The target is an LCCL domain-containing protein from Rhodobacterales.

Target sequence: MQQTTKSWLATGLCLGVLSIATSGDALASDLPDCPIQFAARGDAEPFSTEPFDCHCTAEARNLRGGYAYGSGPYDGISNICMVALHAGATGKDGGDVHVIPGPGLESYTGTLANGVFSADWEWPSQFGAFDVVPYPGN

Starting nanobody, numbered sequentially along the chain: QVQLVESGGGLVQVGGSLRLSCVVSGSDFDNSLVGWYRQAPGKRREMVADILSTGKPFYAGSVKGRFTISRDNAKKTSYLQMNNVKPEDTGVYYCRLQGLSSYWGQGTQVTVSS

A model of the two together, with the target as the first chain:
């Protein structure tokens, strides 16, 4: 713990800036980063139903509020990487995931899972739905 | 305390235009979804349009091409521009804010007449 925040020289030294990153705070991956929200990915309506693979970081799950809606399947406005943690597809440090689109539900019930509260969504979704599982290719 | 106040409703002729506003206070507007819903007498409330925090809009098929949803995060306000209105657009229009919780306004009446 150090100084004012703009410098990541934890002990001065660096234990090399990249070497400090080797503390395992984020997993290396060849996959593209996940879209932040499922519904905000680049697809026009109707959304593609093809599963896709992507990488989650711990930082990504807090972007755009970091909300998850439902308890499997999840509503399409959910943050994919927060869903990954909630569903148990990754731990808190992130990882590679397999995202499985599906049709939107009439409603979604939130719950506590893996340290994450997900919220209810009580109206029919226009955003589709999805599930997240661990990436099988590792 | 979260409050949503709709305004801009009223009487509009078929084929005309009207702009609704929803001012939000007491919330994390910038990270929330905003939706517009409507309810005609004797019918269920239905989705009209949603706009994500990113600004990406979604529309019901019955209004696509005629209505435009937008948001101004600095003013914590969403707008629904209604063009080429039809008699079936008559109803009470509600603003919805969705983050961890869902919040609704009190509604504003839109009446389309010939």
């Amino acid at each position: 713990m150090q100084q004012t925040t703009k410098s990541w020289l934890a002990t001065g030294l660096c234990l090399g800036v990249l070497s400090i990153a080797t503390s395992g705070d984020a997993l290396a991956s060849d996959l593209p980063d996940c879209p932040i929200q499922f519904a905000a990915r680049g697809d026009a309506e109707p959304f593609s139903t093809e599963p896709f693979d992507c990488h989650c970081t711990a930082e990504a799950r807090n972007l755009r509020g970091g909300y998850a809606y439902g308890s499997g399947p999840y509503d399409g406005i959910s943050n994919i990487c927060m869903v990954a943690l909630h569903a148990g597809a990754t731990g808190k440090d992130g990882g590679d995931v397999h995202v499985i689109p599906g049709p939107g539900l009439e409603s979604y019930t939130g719950t506590l899972a893996n340290g994450v509260f997900s919220a209810d969504w009580e109206w029919p979704s226009q955003f589709g739905a999805f599930d997240v599982v661990p990436y099988p290719g590792n | 305390q979260v409050q949503l106040v709709e305004s801009g409703g009223g009487l509009v002729q078929v084929g005309g235009s009207l702009r609704l506003s929803c001012v939000v206070s007491g919330s994390d507007f910038d990270n929330s979804l905003v939706g517009w819903y409507r309810q005609a007498p004797g019918k269920r409330r239905e989705m009209v349009a949603d706009i994500l925090s990113t600004g990406k809009p979604f529309y019901a098929g019955s209004v696509k091409g005629r209505f435009t949803i937008s948001r101004d995060n600095a003013k914590k306000t969403s707008y629904l521009q209604m063009n080429n209105v039809k008699p079936e657009d008559t109803g009470v229009y509600y603003c919805r804010l969705q983050g961890l919780s869902s919040y609704w306004g009190q509604g504003t009446q839109v009446t389309v007449s010939s």

All structures and binding outcomes here come from computation, not measurement.

Problem: In the binder's CDR3, Gln98 lies against target Tyr69 and Trp121, while Ser102 has no lasting contact. What does Gln98Lys/Ser102Glu do?

Solution: Predicted affinity increases greatly, and this variant becomes the incumbent, the design to beat. Lys98 keeps both aromatic contacts and adds a hydrogen bond to the backbone of target Asp120, while Glu102 grazes target Trp123. Lysine's long chain and polar tip seem suited to this spot, though either change could be contributing.

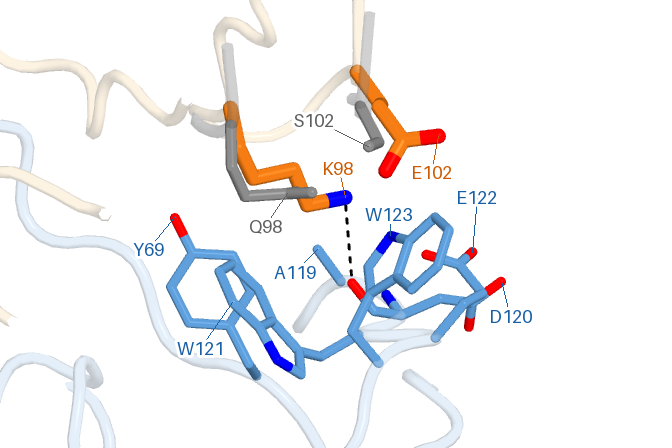
Gln98Lys/Ser102Glu near target Tyr69, Asp120, Trp121 and Trp123, with old side chains gray, new ones orange and target residues blue. Dashes in these pictures mark polar contacts in a single prediction; some don't hold up in repeat predictions, and the text doesn't count them.

Problem: Binder Phe58, in CDR2, rests on target Ala39, Glu45, Phe47 and Phe127. How does Phe58Gly fare?

Solution: It is a far poorer predicted binder, and the incumbent stays. No reliable binding arrangement emerges, probably because glycine leaves nothing to meet the two target rings.

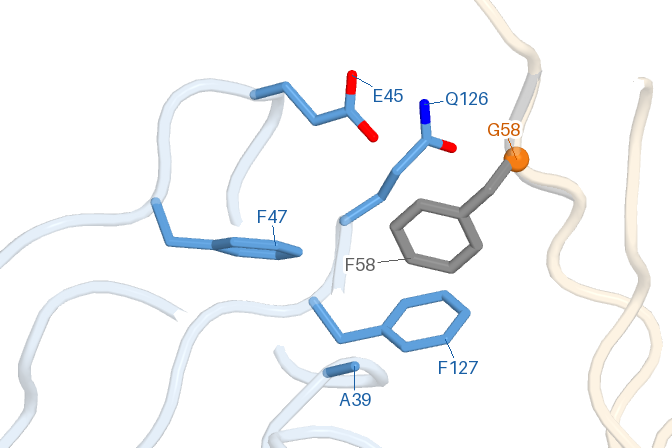
Phe58Gly overlaid on the earlier design's pose, beside target Glu45, Phe47 and Phe127.

Problem: In CDR3, binder Arg96 and Lys98 both touch target Trp121, and Lys98 also reaches Tyr69 and the Asp120 backbone. What follows from Arg96Phe/Lys98Trp?

Solution: Computed binding goes down sharply, so neither change is kept. The variant cannot be placed with confidence. Two rigid rings may fit poorly where flexible, positive chains lay.

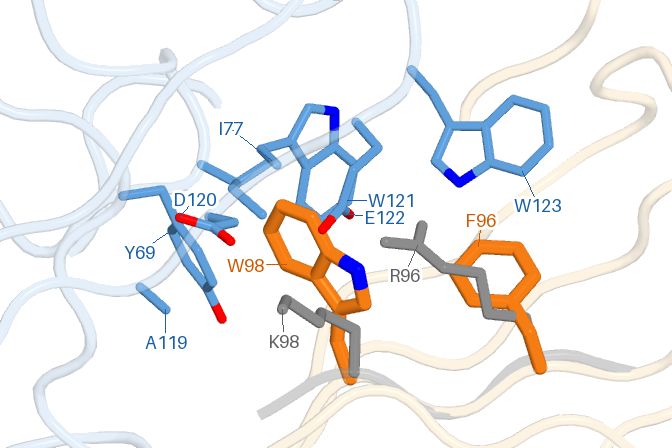
Arg96Phe/Lys98Trp overlaid on the earlier pose, near target Tyr69, Asp120 and Trp121.

Problem: Binder Ser53, in CDR2, has a backbone hydrogen bond with target Arg64. What is the effect of Ser53Trp?

Solution: The modelled interaction gets weaker, and serine stays. Trp53 leans on Arg64 without the hydrogen bond, and binder Leu52 loses target Ala39 and Phe127. The bulky ring may nudge its neighbor out of place.

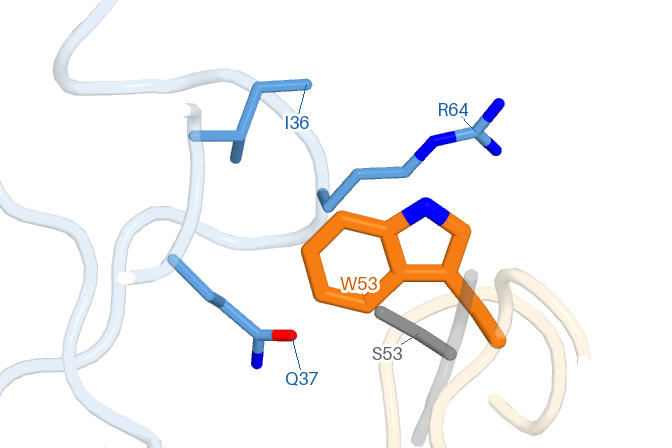
Ser53Trp beside target Ile36, Gln37 and Arg64.

Problem: Like Ser53 with target Arg64, binder Gly99 in CDR3 has a backbone hydrogen bond, with target Tyr69. How does Ser53Glu/Gly99Phe compare?

Solution: Predicted affinity decreases steeply, and the incumbent holds. Phe99 keeps its bond and adds target Gly65 and Tyr67, while Glu53 merely rests against Arg64. Binder Asn31 loses target Arg64 and Gly65, and binder Leu52 loses target Ala39. The new phenyl ring may be crowding out Asn31.

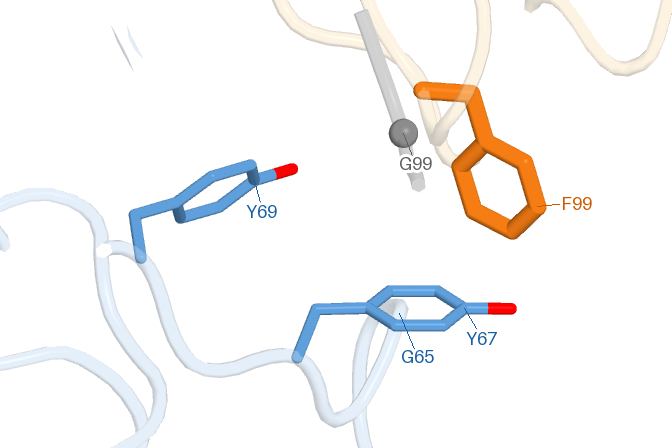
Gly99Phe near target Gly65, Tyr67 and Tyr69.

Problem: Binder Leu100, in CDR3, touches only target Tyr67. What happens with Leu100Phe?

Solution: This is a better predicted binder and the new incumbent. Phe100 retains Tyr67 and extends to target Phe117, Ser118 and Ala119. The broader ring apparently covers enough surface to outweigh two lost links: binder Ser53's bond with target Arg64, and binder Lys64's salt bridge with target Glu45.

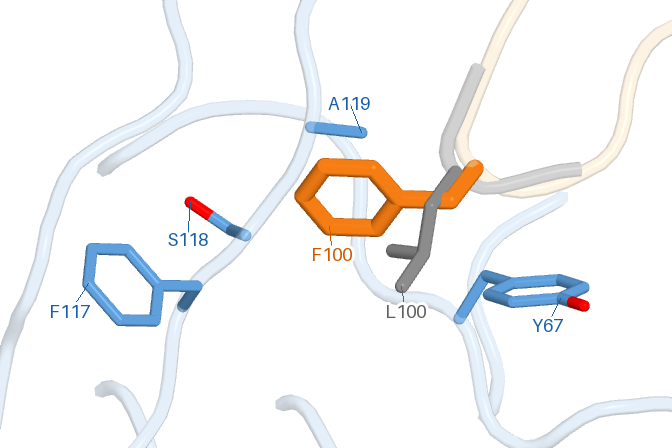
Leu100Phe with target Tyr67, Phe117, Ser118 and Ala119.

Problem: Binder Lys98 engages target Tyr69, Asp120 and Trp121, and Phe100 covers target Tyr67 and residues 117 to 119. What does Lys98Pro/Phe100Ala do?

Solution: The modelled interaction gets much weaker, and the pair is dropped. No dependable pose is found. Both side chains lose reach, and proline may also distort the loop.

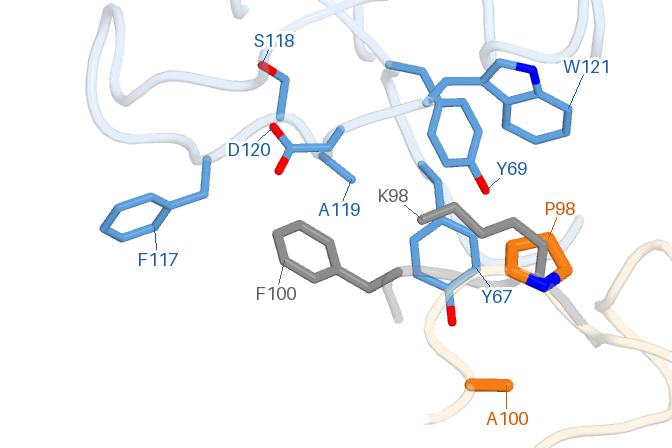
Lys98Pro/Phe100Ala overlaid on the earlier pose, near target Tyr67, Tyr69, Phe117 and Trp121.

Problem: Binder Phe58 now touches target Glu45, Phe47, Gln126 and Phe127. How does Phe58Gly fare in this background?

Solution: Computed binding again goes down a long way, and Phe58 stays. The binder repositions, with Gly58 just brushing target Arg41. Binder Asp50 gains a salt bridge to Arg41 and Leu52 settles against it, but binder Leu33, Arg45 and Met47 lose target Ile77, Trp123 and Gln126, respectively. The ring seems to anchor the whole arrangement.

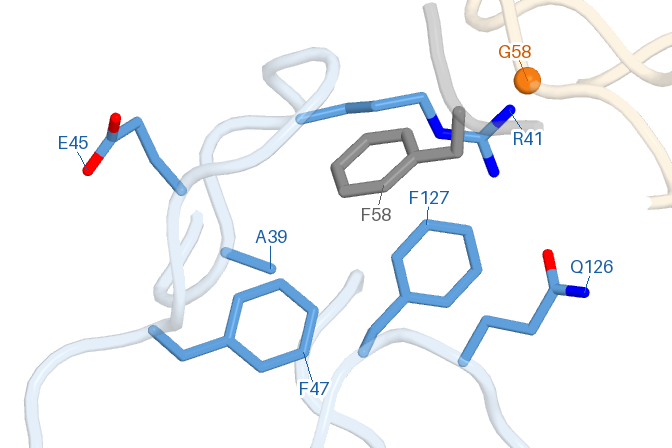
Phe58Gly near target Arg41, Glu45, Phe47 and Phe127.

Problem: Binder Lys98 bonds to the target's Asp120 backbone, and Phe100 spans target Tyr67 and residues 117 to 119. What comes of Lys98His/Phe100Leu?

Solution: The variant is a much poorer predicted binder and is set aside. His98 preserves lysine's contacts and adds a backbone hydrogen bond with target Tyr69, but Leu100 reaches only Tyr67. Elsewhere, binder Asp28 gains a bond to Tyr67, while binder Asn31 and Thr54 lose target Gly65 and Arg64. Undoing Leu100Phe probably explains part of the drop, and losing the positive charge may add to it.

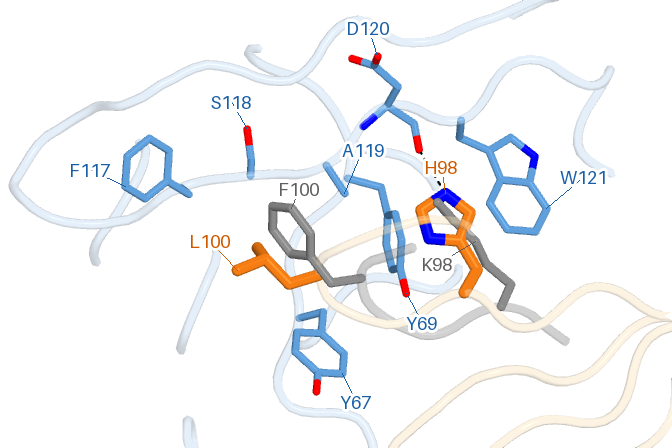
Lys98His/Phe100Leu near target Tyr67, Tyr69, Phe117 and Asp120.

Problem: Binder Leu33, in CDR1, sits against target Ile77, Trp121 and Phe127. Binder Lys56, in CDR2, hydrogen-bonds to the backbone of target Ala39, Arg41 and Asp43. What does Leu33Tyr/Lys56Glu do?

Solution: Predicted affinity decreases markedly, leaving the incumbent in place. The model finds no convincing complex. Glutamate cannot donate hydrogen bonds to backbone carbonyls as lysine can, and tyrosine may overfill leucine's space; either could be responsible.

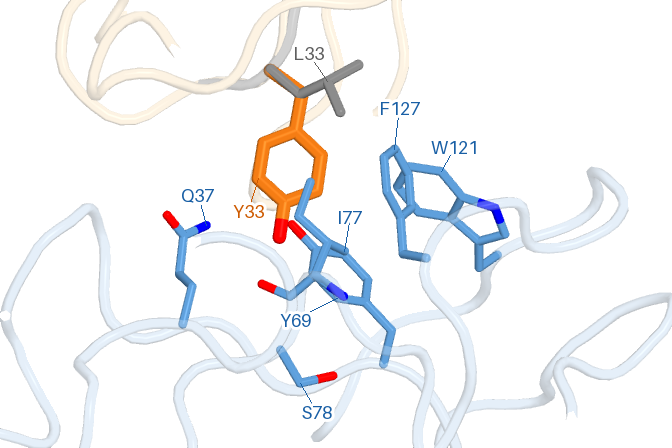
Leu33Tyr overlaid on the earlier pose, near target Ile77, Trp121 and Phe127.

Problem: Binder Ser53 now only skims target Gln37 and Arg64. What does Ser53Glu do alone?

Solution: Computed binding is essentially unchanged, and serine is retained. Glu53 gains a hydrogen bond to Gln37 while binder Lys56 loses one to the target's Arg41 backbone, perhaps an even trade. This points toward Phe99 as the trouble in Ser53Glu/Gly99Phe, although the background differs.

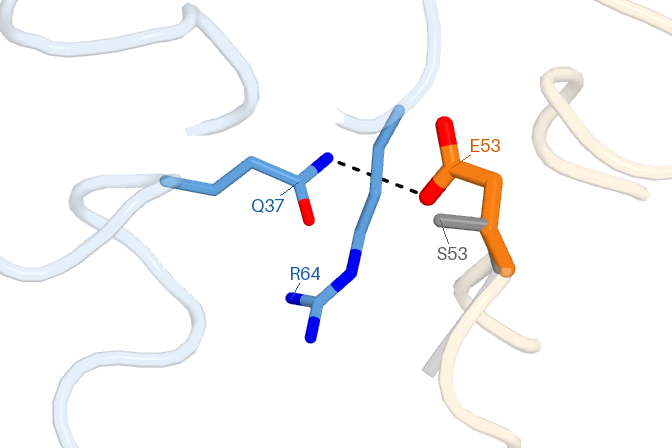
Ser53Glu with target Gln37 and Arg64.

Problem: In the incumbent, binder Glu102 hydrogen-bonds to target Trp123. How does Glu102Ile compare?

Solution: The modelled interaction gets weaker, so glutamate stays. Ile102 makes only glancing contact with target Glu122 and Trp123, and binder Leu33 and Arg96 lose target Ile77 and Trp121. A polar group may help seat this edge of the interface.

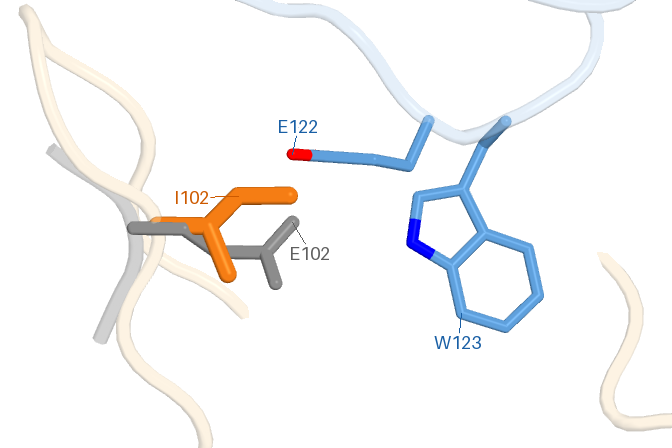
Glu102Ile beside target Glu122 and Trp123.

Problem: Binder Leu33 meets target Ile77, Trp121 and Phe127, while Phe100 covers target Tyr67 and residues 117 to 119. What follows from Leu33Phe/Phe100Gly?

Solution: Computed binding goes down heavily, and both changes are discarded. Phe33 keeps Ile77 but exchanges Trp121 and Phe127 for target Gln37 and Tyr69. Gly100 hardly reaches the target. The binder's Ser53 and Lys64 regain their polar links, which apparently cannot replace the lost hydrophobic packing.

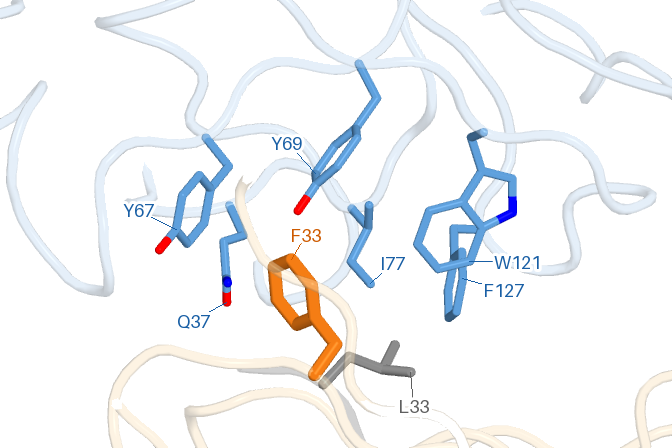
Leu33Phe near target Gln37, Tyr69, Ile77, Trp121 and Phe127.

Problem: Binder Phe58 lies on target Glu45, Phe47, Gln126 and Phe127, and binder Arg96 on target Trp121. How does Phe58Tyr/Arg96Glu fare?

Solution: It is a far poorer predicted binder, and the incumbent remains. Its placement is uncertain. The added hydroxyl may not fit, or the charge reversal may be unwelcome near the target's acidic Asp120 and Glu122.

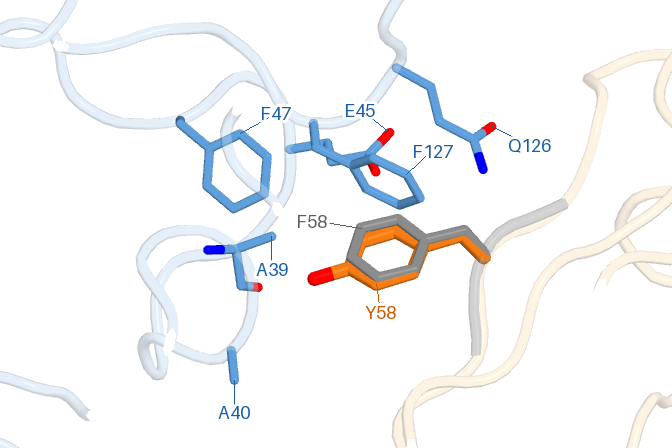
Phe58Tyr overlaid on the earlier pose, near target Glu45, Phe47 and Phe127.

Problem: Binder Lys98 contacts target Tyr69, Trp121 and the Asp120 backbone, and Gly99 has its backbone bond with Tyr69. What does Lys98Arg/Gly99Leu do?

Solution: Predicted affinity increases, making this the incumbent. Arg98 keeps all of lysine's contacts, and Leu99 keeps the backbone bond while adding target Tyr67. Binder Glu102 loses its bond to target Trp123. Leucine may add packing without the crowding suspected for phenylalanine, though arginine could also account for the gain.

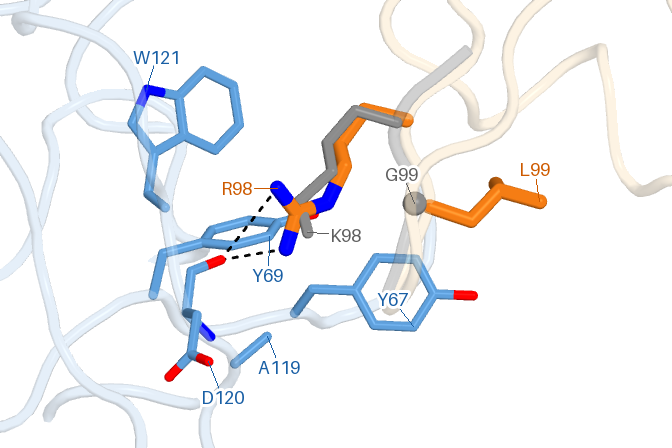
Lys98Arg/Gly99Leu with target Tyr67, Tyr69, Asp120 and Trp121.

Problem: Binder Phe100 still covers target Tyr67 and residues 117 to 119, while binder Glu102 now sits near the similarly charged target Glu122. What comes of Phe100Ile/Glu102Ala?

Solution: The modelled interaction gets considerably weaker, and neither change is kept. Ile100 reaches only Tyr67 and Ala119, Ala102 makes no persistent contact, and binder Thr54 loses target Arg64. Any relief from charge repulsion seems too small to offset the losses.

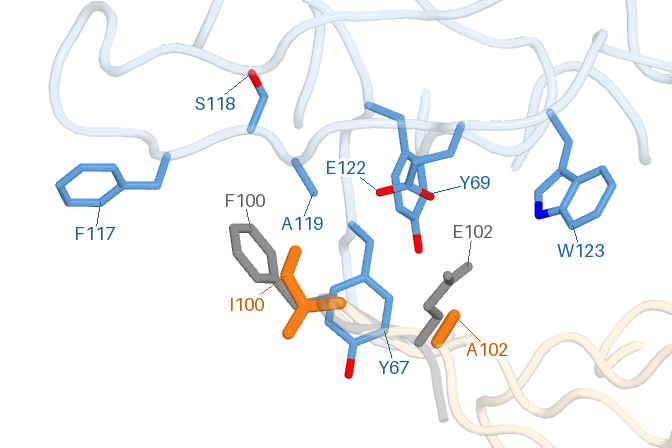
Phe100Ile/Glu102Ala near target Tyr67, Phe117, Ala119 and Glu122.

Problem: Binder Phe58 rests against target Glu45, Phe47 and Phe127. What does Phe58Tyr do alone?

Solution: Predicted affinity decreases drastically, and phenylalanine stays. No trustworthy pose results, so contacts cannot show why. The site may lack room for a hydroxyl, or a partner for it. This change alone could also explain the result of Phe58Tyr/Arg96Glu.

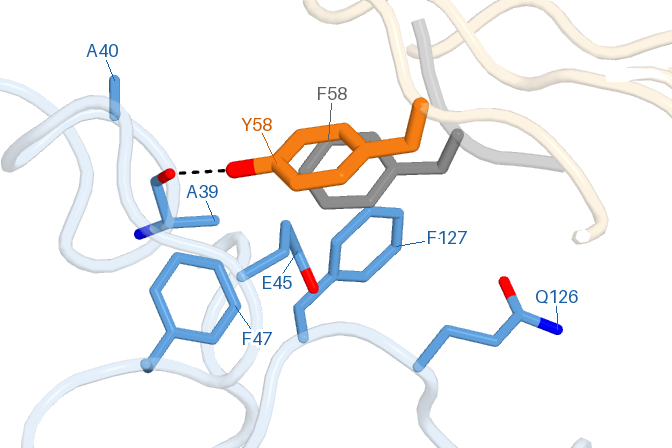
Phe58Tyr overlaid on the earlier pose, near target Ala39, Glu45, Phe47 and Phe127.

The best design overall carries Gln98Arg/Gly99Leu/Leu100Phe/Ser102Glu, all in CDR3. It is a far better predicted binder than the starting nanobody, with a confidently modelled interface.

Final sequence: QVQLVESGGGLVQVGGSLRLSCVVSGSDFDNSLVGWYRQAPGKRREMVADILSTGKPFYAGSVKGRFTISRDNAKKTSYLQMNNVKPEDTGVYYCRLRLFSEYWGQGTQVTVSS

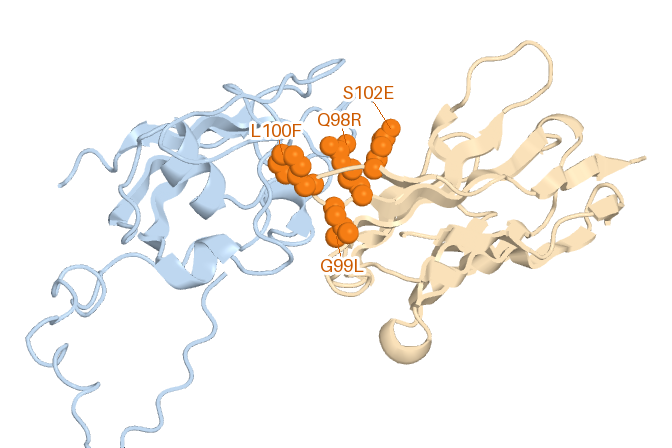
The whole final complex, with the target pale blue, the binder pale orange and side chains that differ from the start as orange spheres.

The predictions favor a binder that covers this target's aromatic residues with closely fitted side chains. The clearest preferences are phenylalanine at binder position 58, against target Phe47 and Phe127, where glycine and tyrosine both cost heavily, and phenylalanine at 100, spanning target Tyr67 and residues 117 to 119. From paired changes, they also favor a long, positive side chain at 98 that lies along target Tyr69 and Trp121 and bonds to the Asp120 backbone, with leucine at 99 against Tyr67. Glutamate does better than isoleucine at 102, while position 53 tolerates serine or glutamate.

The binder's Leu33 among hydrophobic residues, Lys56 against the target backbone and Arg96 on target Trp121 appear worth keeping, though none is changed alone. Its framework residues Tyr37, Arg45 and Trp104 surround target Trp123 and remain untested. The predictions argue against shrinking position 100, against tryptophan at 53 and, less directly, against aromatic rings at 33, 96, 98 or 99, since new contacts seem to help little when they displace existing ones.